# Mutating a minibinder against a bacterial Pleckstrin homology domain-containing protein

The target was a bacterial Pleckstrin homology domain-containing protein from the Cyanobacteriota/Melainabacteria group.

Target sequence: MIDIEDLAEKFKNKLTLAKETEEYKNTVIEPVVNKIFNEEFAGIFQTITESLNKKLQCNAVNFKSEGKNRFFIEGRFHRIIFQKGKIEIPDNVIKTTIIPLYIWKGVTKHLTPISFTINPDSHDIKWSFDSPENYAKNLFSKLVDDDDFFM

Starting binder sequence: MRVMNFEERLHVFRVMRKALKEKGYKEVKNDEDFRFLFYRVVELIKKNDLSLEEDIIESLFEEAIKEFKN

This is the structural model for those sequences.
Amino acid sequence: MIDIEDLAEKFKNKLTLAKETEEYKNTVIEPVVNKIFNEEFAGIFQTITESLNKKLQCNAVNFKSEGKNRFFIEGRFHRIIFQKGKIEIPDNVIKTTIIPLYIWKGVTKHLTPISFTINPDSHDIKWSFDSPENYAKNLFSKLVDDDDFFM
Amino acid sequence: MRVMNFEERLHVFRVMRKALKEKGYKEVKNDEDFRFLFYRVVELIKKNDLSLEEDIIESLFEEAIKEFKN
Repeated sequence: MIDIEDLAEKFKNKLTLAKETEEYKNTVIEPVVNKIFNEEFAGIFQTITESLNKKLQCNAVNFKSEGKNRFFIEGRFHRIIFQKGKIEIPDNVIKTTIIPLYIWKGVTKHLTPISFTINPDSHDIKWSFDSPENYAKNLFSKLVDDDDFFM
Repeated sequence: MRVMNFEERLHVFRVMRKALKEKGYKEVKNDEDFRFLFYRVVELIKKNDLSLEEDIIESLFEEAIKEFKN
């Protein structure tokens, strides 16, 4: 026979832990992750697009951010969206996934997922690629060779 | 220095949050202040290998607030 009071207590403890974990993530972890995503990753794309448009004296490629969780790069008929995913804490390391989507004339193509981790003690950041600068340079190099991006 | 896992960090967070609600420390104006003080309390526990009893955590929170105020 199931002891409903014992079961209810176990569910209550798990629900409380989940709620407290979410509050901890939102209060302590998410602001740090958002700062890195928007300043160290998105900021590189903003700098490159602004410099490029200034050099070309036109709005060839536009940067736009939407809230704290995504930004995009827009050409004439193209959009690349970078969406910050959920925060995970595997082995006491803070991990964040970034999901890149390429949209051309309404057709969506998923680009290779990327990620970064934060050491909670040292605050060292590790990217799943060389660096935000190199990732962005490689992306723009591919876009220059993509005839569809300009059409 | 002592390694603190996720459950230990969450416990410190819970105690500090409870203390803030009960005592209302006016020096702590927003979540950014709280987050800074949380990291300082964790640092003090690790450096001094302190226990995670609520009285100790609260004492460290108040000490961190004094530092923050200055």

All structures and changes in binding described here were predicted by computation, and none was checked by measurement.

## Helix 2 and the target's helical surface

The first variant combined Arg35→Lys and Phe38→Asp in the binder's helix 2. Arg35 had hydrogen-bonded to the backbone of target Thr27 and rested on target Val28 and Pro31, while Phe38 lay against target Tyr24 and Val28. Much weaker binding was computed for the pair, and no reliable complex emerged. A carboxylate probably suited this nonpolar patch poorly, although the shorter lysine may also have contributed.

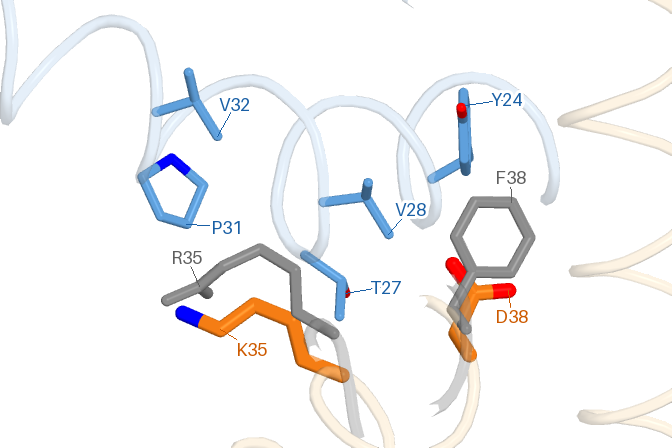
Arg35→Lys and Phe38→Asp near target Tyr24, Thr27, Val28 and Pro31, with old side chains gray, new ones orange and target residues blue. The close-ups each come from a single predicted structure, whose polar contacts are dashed; the text goes by what most predictions agree on, which may be fewer bonds.

The starting sequence remained the working design and next received Asn5→Asp and Phe38→Leu. Asn5, in a loop, only grazed target Asn92. These mutations left predicted binding essentially unchanged and were set aside. Asp5 stayed peripheral, and Leu38 kept target Val28 but lost Tyr24, suggesting that a smaller hydrophobic group could serve here.

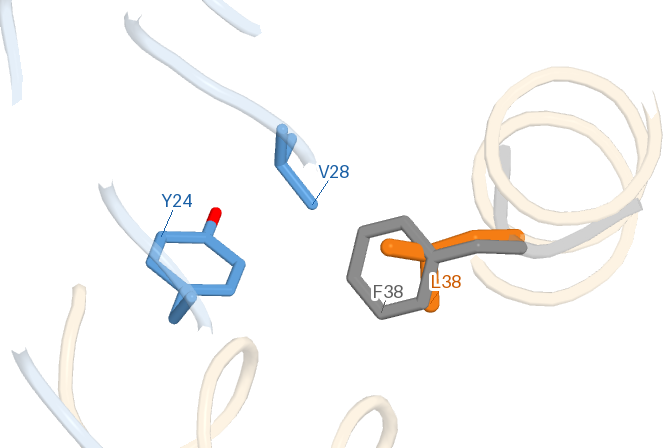
Phe38→Leu beside target Tyr24 and Val28.

## Helix 1 and the region around target Asp121

Arg9→His was paired with Asp49→Asn. Arg9 had touched target Pro120 and formed a salt bridge with target Asp121; loop residue Asp49 had no lasting contact. With both mutations, the binder was expected to bind more tightly, and it became the working design. His9 lay against target Asp121 and hydrogen-bonded to it, as did the backbone of binder Met4, while binder Phe6 traded target Thr21 for Asn92. Since Asn49 stayed off the interface, the compact histidine was the likelier cause, though it was not tested alone.

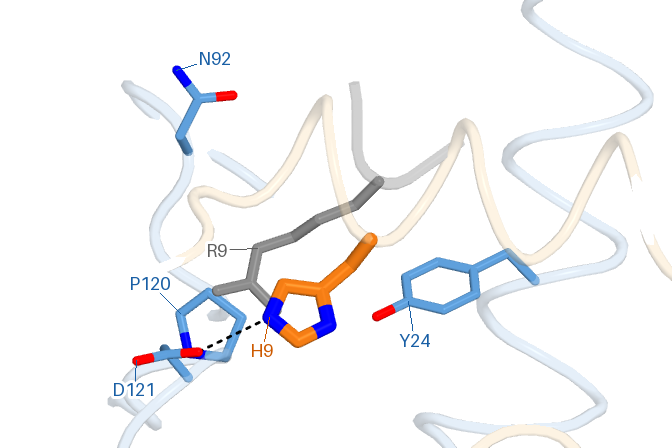
Arg9→His with target Tyr24, Asn92, Pro120 and Asp121.

Leu10→Phe and Lys46→Gly altered a leucine resting on target Thr21 and Tyr24 and a lysine salt-bridged to target Asp121. With these in place, the binder was predicted to underperform the working design. Phe10 additionally reached target Leu17 and Glu20, but Gly46 contacted nothing. Losing the charge pair, and placing a flexible glycine in a helix, plausibly outweighed the broader packing.

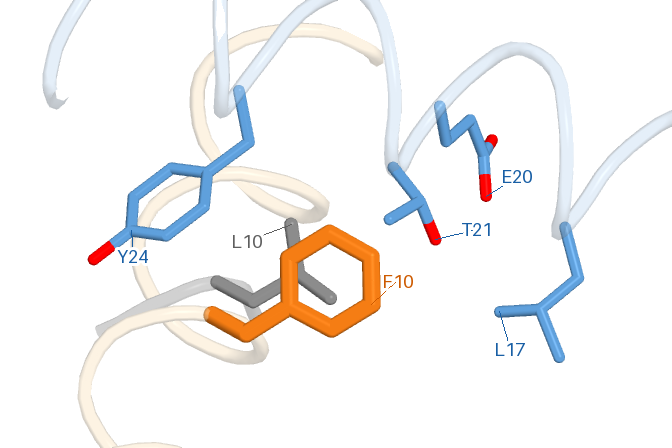
Leu10→Phe among target Leu17, Glu20, Thr21 and Tyr24.

## Packing around target Tyr24 and Thr27

Phe34→Leu and Phe38→Trp replaced one ring that skimmed target Thr27 and another that covered target Tyr24 and Val28. In silico, this variant's affinity declined relative to the working design. Leu34 remained marginal and Trp38 kept both partners. Binder Lys46 gained a hydrogen bond to the backbone of target Asp121, but binder Tyr39 lost target Val28, so the bulky indole may have crowded its neighbor.

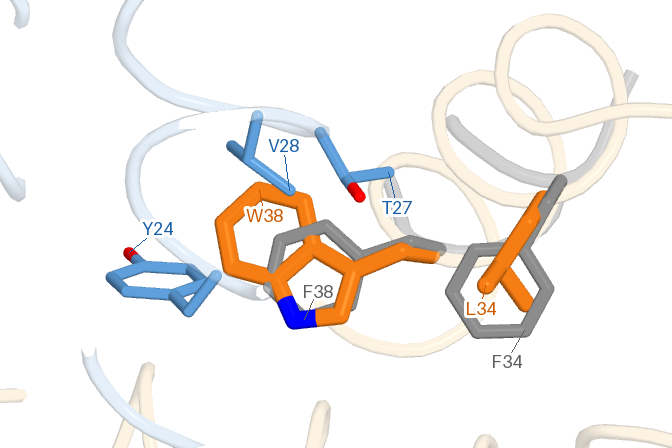
Phe38→Trp and Phe34→Leu beside target Tyr24, Thr27 and Val28.

Leu10→Asn and Phe34→Met revisited the side chains facing target Thr21 and Tyr24 and the edge of target Thr27. Predicted affinity was neither raised nor lowered appreciably, and neither mutation was kept. Asn10 preserved the packing and hydrogen-bonded to target Thr21, while Met34 settled onto target Thr27. The new bond may merely have repaid the cost of taking an amide out of water.

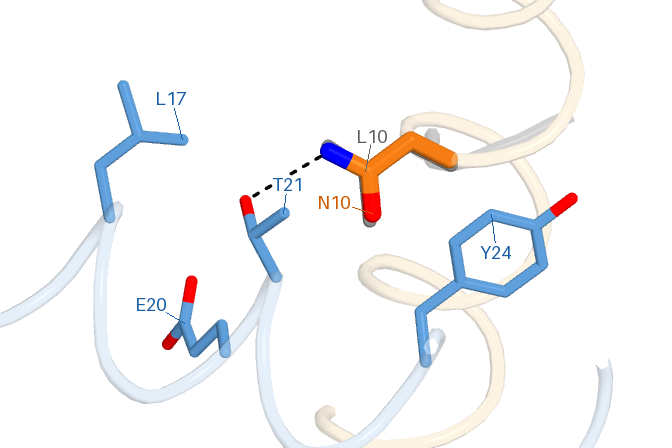
Leu10→Asn among target Leu17, Glu20, Thr21 and Tyr24.

## The start of helix 1 and the loop at target Asn92

Phe6→Tyr came with Glu7→Gln. Phe6 sat among target Tyr24, Ile89, Asn92 and Pro120, whereas Glu7 only brushed target Asn92. Tighter binding was computed, and this variant became the working design. Tyr6 exchanged target Pro120 for Ile94, and Gln7 lay against target Asn92 with a hydrogen bond, although binder Met4 lost its bond to target Asp121. A larger ring and a neutral amide may both have suited this partly polar site.

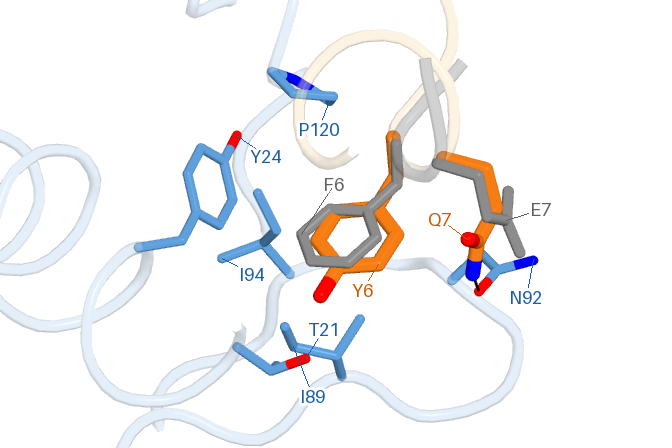
Phe6→Tyr and Glu7→Gln near target Tyr24, Ile89, Asn92, Ile94 and Pro120.

Val3→Ser, Gln7→Glu and Phe38→Tyr followed. Val3 barely reached target Asp121, Gln7 bonded to target Asn92, and Phe38 covered target Tyr24 and Val28. Together they made little difference to predicted binding and were not retained. Ser3 stayed marginal, Glu7 lost the hydrogen bond, and Tyr38 gained one to target Tyr24. A loss at one site may have canceled a gain at the other.

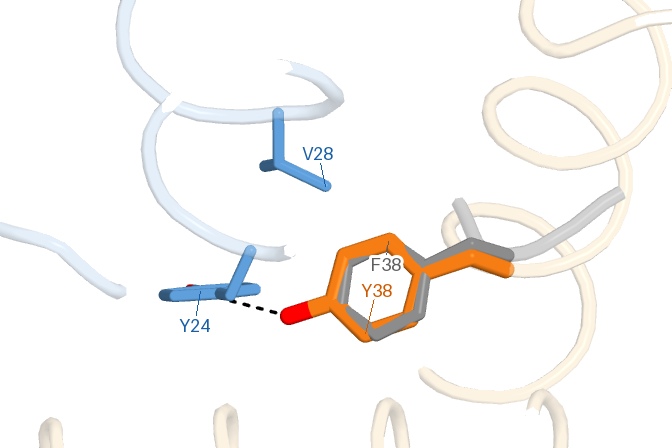
Phe38→Tyr beside target Tyr24 and Val28.

## Charged and polar contacts across both helices

The next variant carried His9→Met, Arg17→Leu and Arg35→Tyr. His9 adjoined target Pro120 and Asp121, Arg17 formed a salt bridge with target Glu23, and Arg35 bonded to the backbone of target Thr27. This binder was expected to bind far less tightly, and it could not be placed on the target with confidence. Removing several polar anchors at once was a likely cause, but their separate roles could not be resolved.

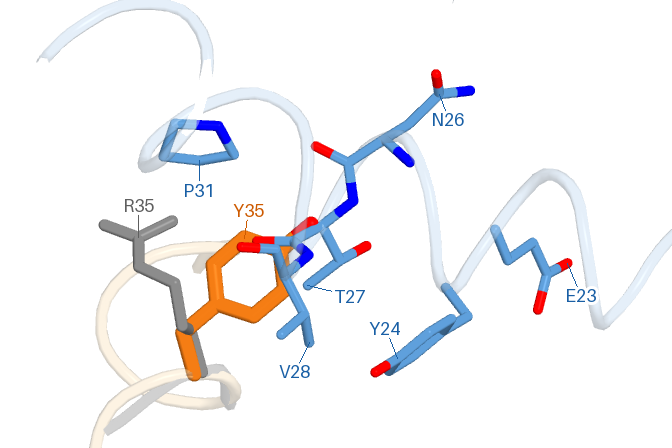
Arg35→Tyr, with the variant laid onto the earlier design's pose, near target Glu23, Thr27, Val28 and Pro31.

Lys18→Arg and Phe36→Lys changed two residues without persistent target contacts. With them in place, the binder roughly matched the working design in the prediction and did not replace it. Arg18 formed a salt bridge with target Glu20, and Lys36 stayed clear. Meanwhile, binder Tyr6 lost target Ile94 and binder Gln7 loosened against target Asn92. An exposed charge pair may have been worth little by itself.

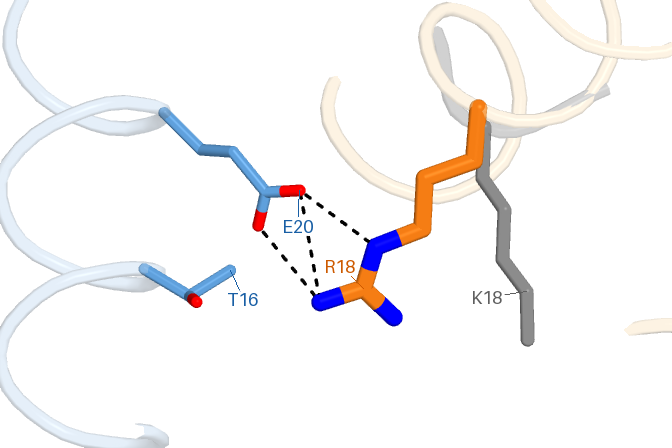
Lys18→Arg near target Thr16 and Glu20.

Tyr39→Asn and Lys46→Ser shortened the side chains that lay on target Val28 and His123 and paired with target Asp121, respectively. Modelled affinity fell far below that of the working design. Neither replacement held a contact, probably because both were too short, leaving this end of helix 2 poorly attached.

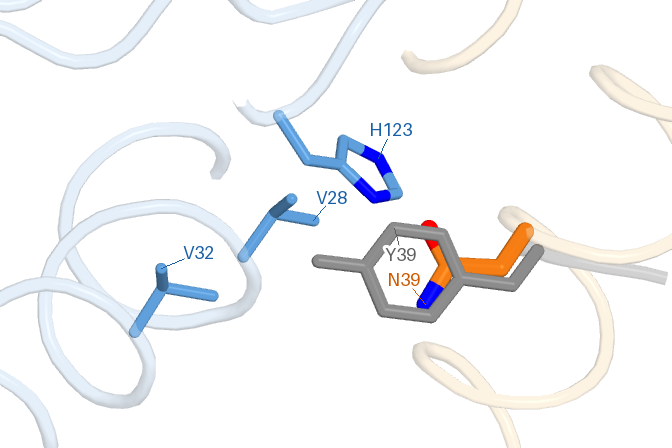
Tyr39→Asn near target Val28, Val32 and His123.

Tyr6→Val, Arg14→Lys and Lys46→Glu were then combined. Tyr6 touched target Tyr24, Ile89, Asn92 and Ile94; Arg14 lay on target Leu17 and paired with target Glu20; Lys46 paired with target Asp121. Predicted affinity was sharply lowered. Lys14 kept its salt bridge but lost target Leu17, Val6 no longer reached target Tyr24 or Ile94, and Glu46 brought negative charge close to target Asp121. Repulsion and lost aromatic packing could both have contributed.

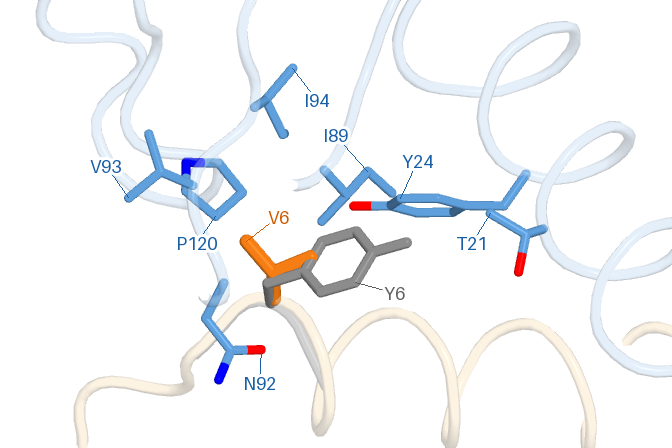
Tyr6→Val near target Tyr24, Ile89, Asn92, Ile94 and Pro120.

## Side chains surrounding target Tyr24

Leu10→Phe returned alongside Phe13→Tyr. Leu10 now touched only target Tyr24, while Phe13 spanned target Glu23, Tyr24, Thr27 and Val28. Essentially unaltered binding was computed, so the working design stood. Phe10 again spread to target Leu17 and Glu20, from which binder Arg14 lost its packing, and Tyr13 hydrogen-bonded to target Glu23. Contacts seemed largely redistributed. This tolerance of Phe10 also pointed to Lys46→Gly as the cause of the earlier decline.

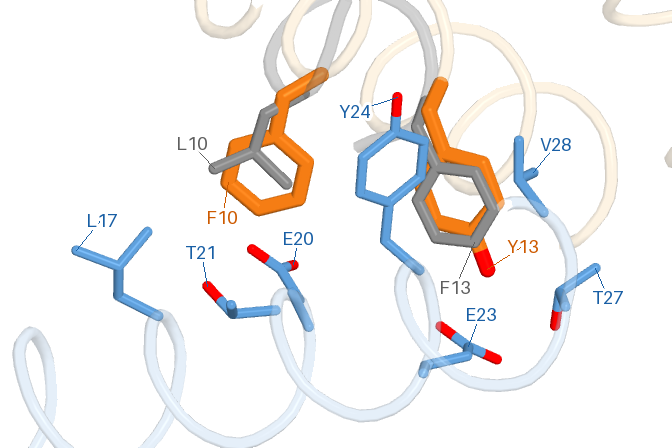
Phe13→Tyr and Leu10→Phe along target Leu17, Glu20, Glu23, Tyr24, Thr27 and Val28.

Lys18→Arg and Phe38→Tyr were next joined by Leu44→Val. Of the old residues, only Phe38 held steady contacts, with target Tyr24 and Val28. The combination improved predicted binding and became the working design. Arg18 paired with target Glu20, Tyr38 hydrogen-bonded to target Tyr24, and Val44 stayed off the interface. Binder Met4 also regained its bond to target Asp121. Arg18 and Tyr38 had each appeared in a neutral variant, so their benefit may have required both, or been masked by their earlier companions.

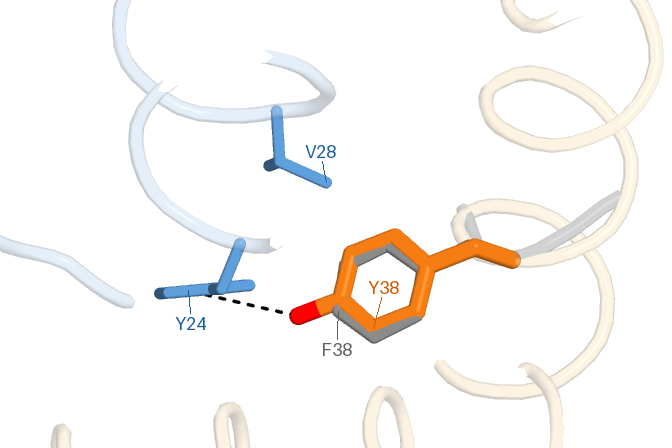
Phe38→Tyr with target Tyr24 and Val28.

Tyr6→His and Tyr38→Phe altered the ring now among target Tyr24, Ile89, Asn92 and Pro120 and the ring hydrogen-bonded to target Tyr24. The binder was expected to bind less tightly. His6 lost target Pro120 but gained a backbone hydrogen bond to target Asn92. Phe38 kept its packing without the hydroxyl bond, and binder Gln7 and His9 also lost hydrogen bonds. Either tyrosine could have been supporting this polar network.

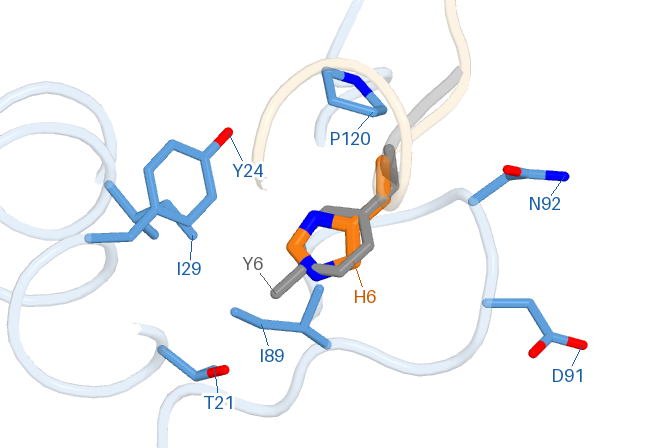
Tyr6→His near target Tyr24, Ile89, Asn92 and Pro120.

## Contacts at target Asp121 and His123

His9→Asn and Tyr39→Gln replaced the histidine bonded to target Asp121 and the tyrosine lying on target Val28 and His123. With both in place, the binder was predicted to fall short of the working design. Asn9 bonded instead to the backbone of target Pro120, and Gln39 made no lasting contact. As with Asn39, an amide apparently could not replace the ring, although the change at position 9 may have shared the cost.

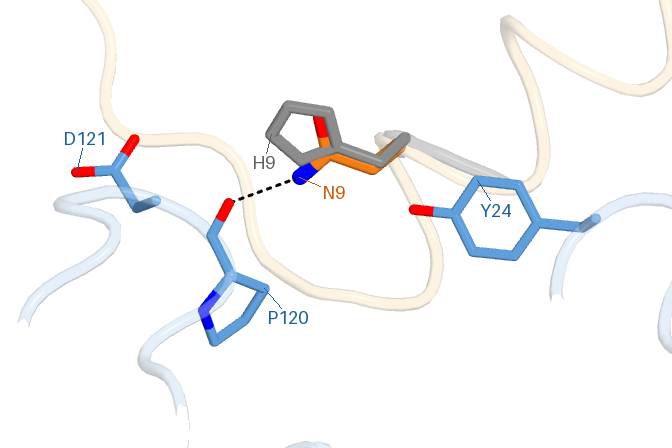
His9→Asn near target Tyr24, Pro120 and Asp121.

## What the target favors

The best design carried Phe6→Tyr, Glu7→Gln, Arg9→His, Lys18→Arg, Phe38→Tyr, Leu44→Val and Asp49→Asn. It was predicted to bind far better than the starting binder, with a confidently modelled interface.

Final binder sequence: MRVMNYQEHLHVFRVMRRALKEKGYKEVKNDEDFRFLYYRVVEVIKKNNLSLEEDIIESLFEEAIKEFKN

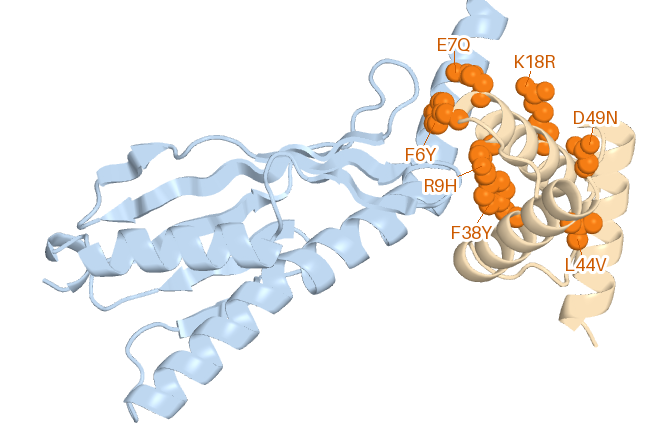
The final complex, with the target pale blue, the binder pale orange and side chains that differ from the start as orange spheres.

The predictions favored aromatic side chains around target Tyr24 and Val28: tyrosine at binder positions 6, 38 and 39, and phenylalanine or tyrosine at 13. Leucine was tolerated at 38, and position 10 accepted leucine, phenylalanine or asparagine.

Around this core, they favored complementary polar groups: binder Gln7 for target Asn92, His9 and Lys46 for target Asp121, arginines at 14, 17 and 18 for target Glu20 and Glu23, and Arg35 for the backbone of target Thr27. Every variant that replaced Arg35, Tyr39 or Lys46 had weaker predicted binding, although each carried other mutations too.

On the same evidence, the changes to avoid were a small or acidic residue at binder position 46, an amide at 39, aspartate or tryptophan at 38, and valine or histidine at 6. Extra contacts alone did not reliably improve predicted binding.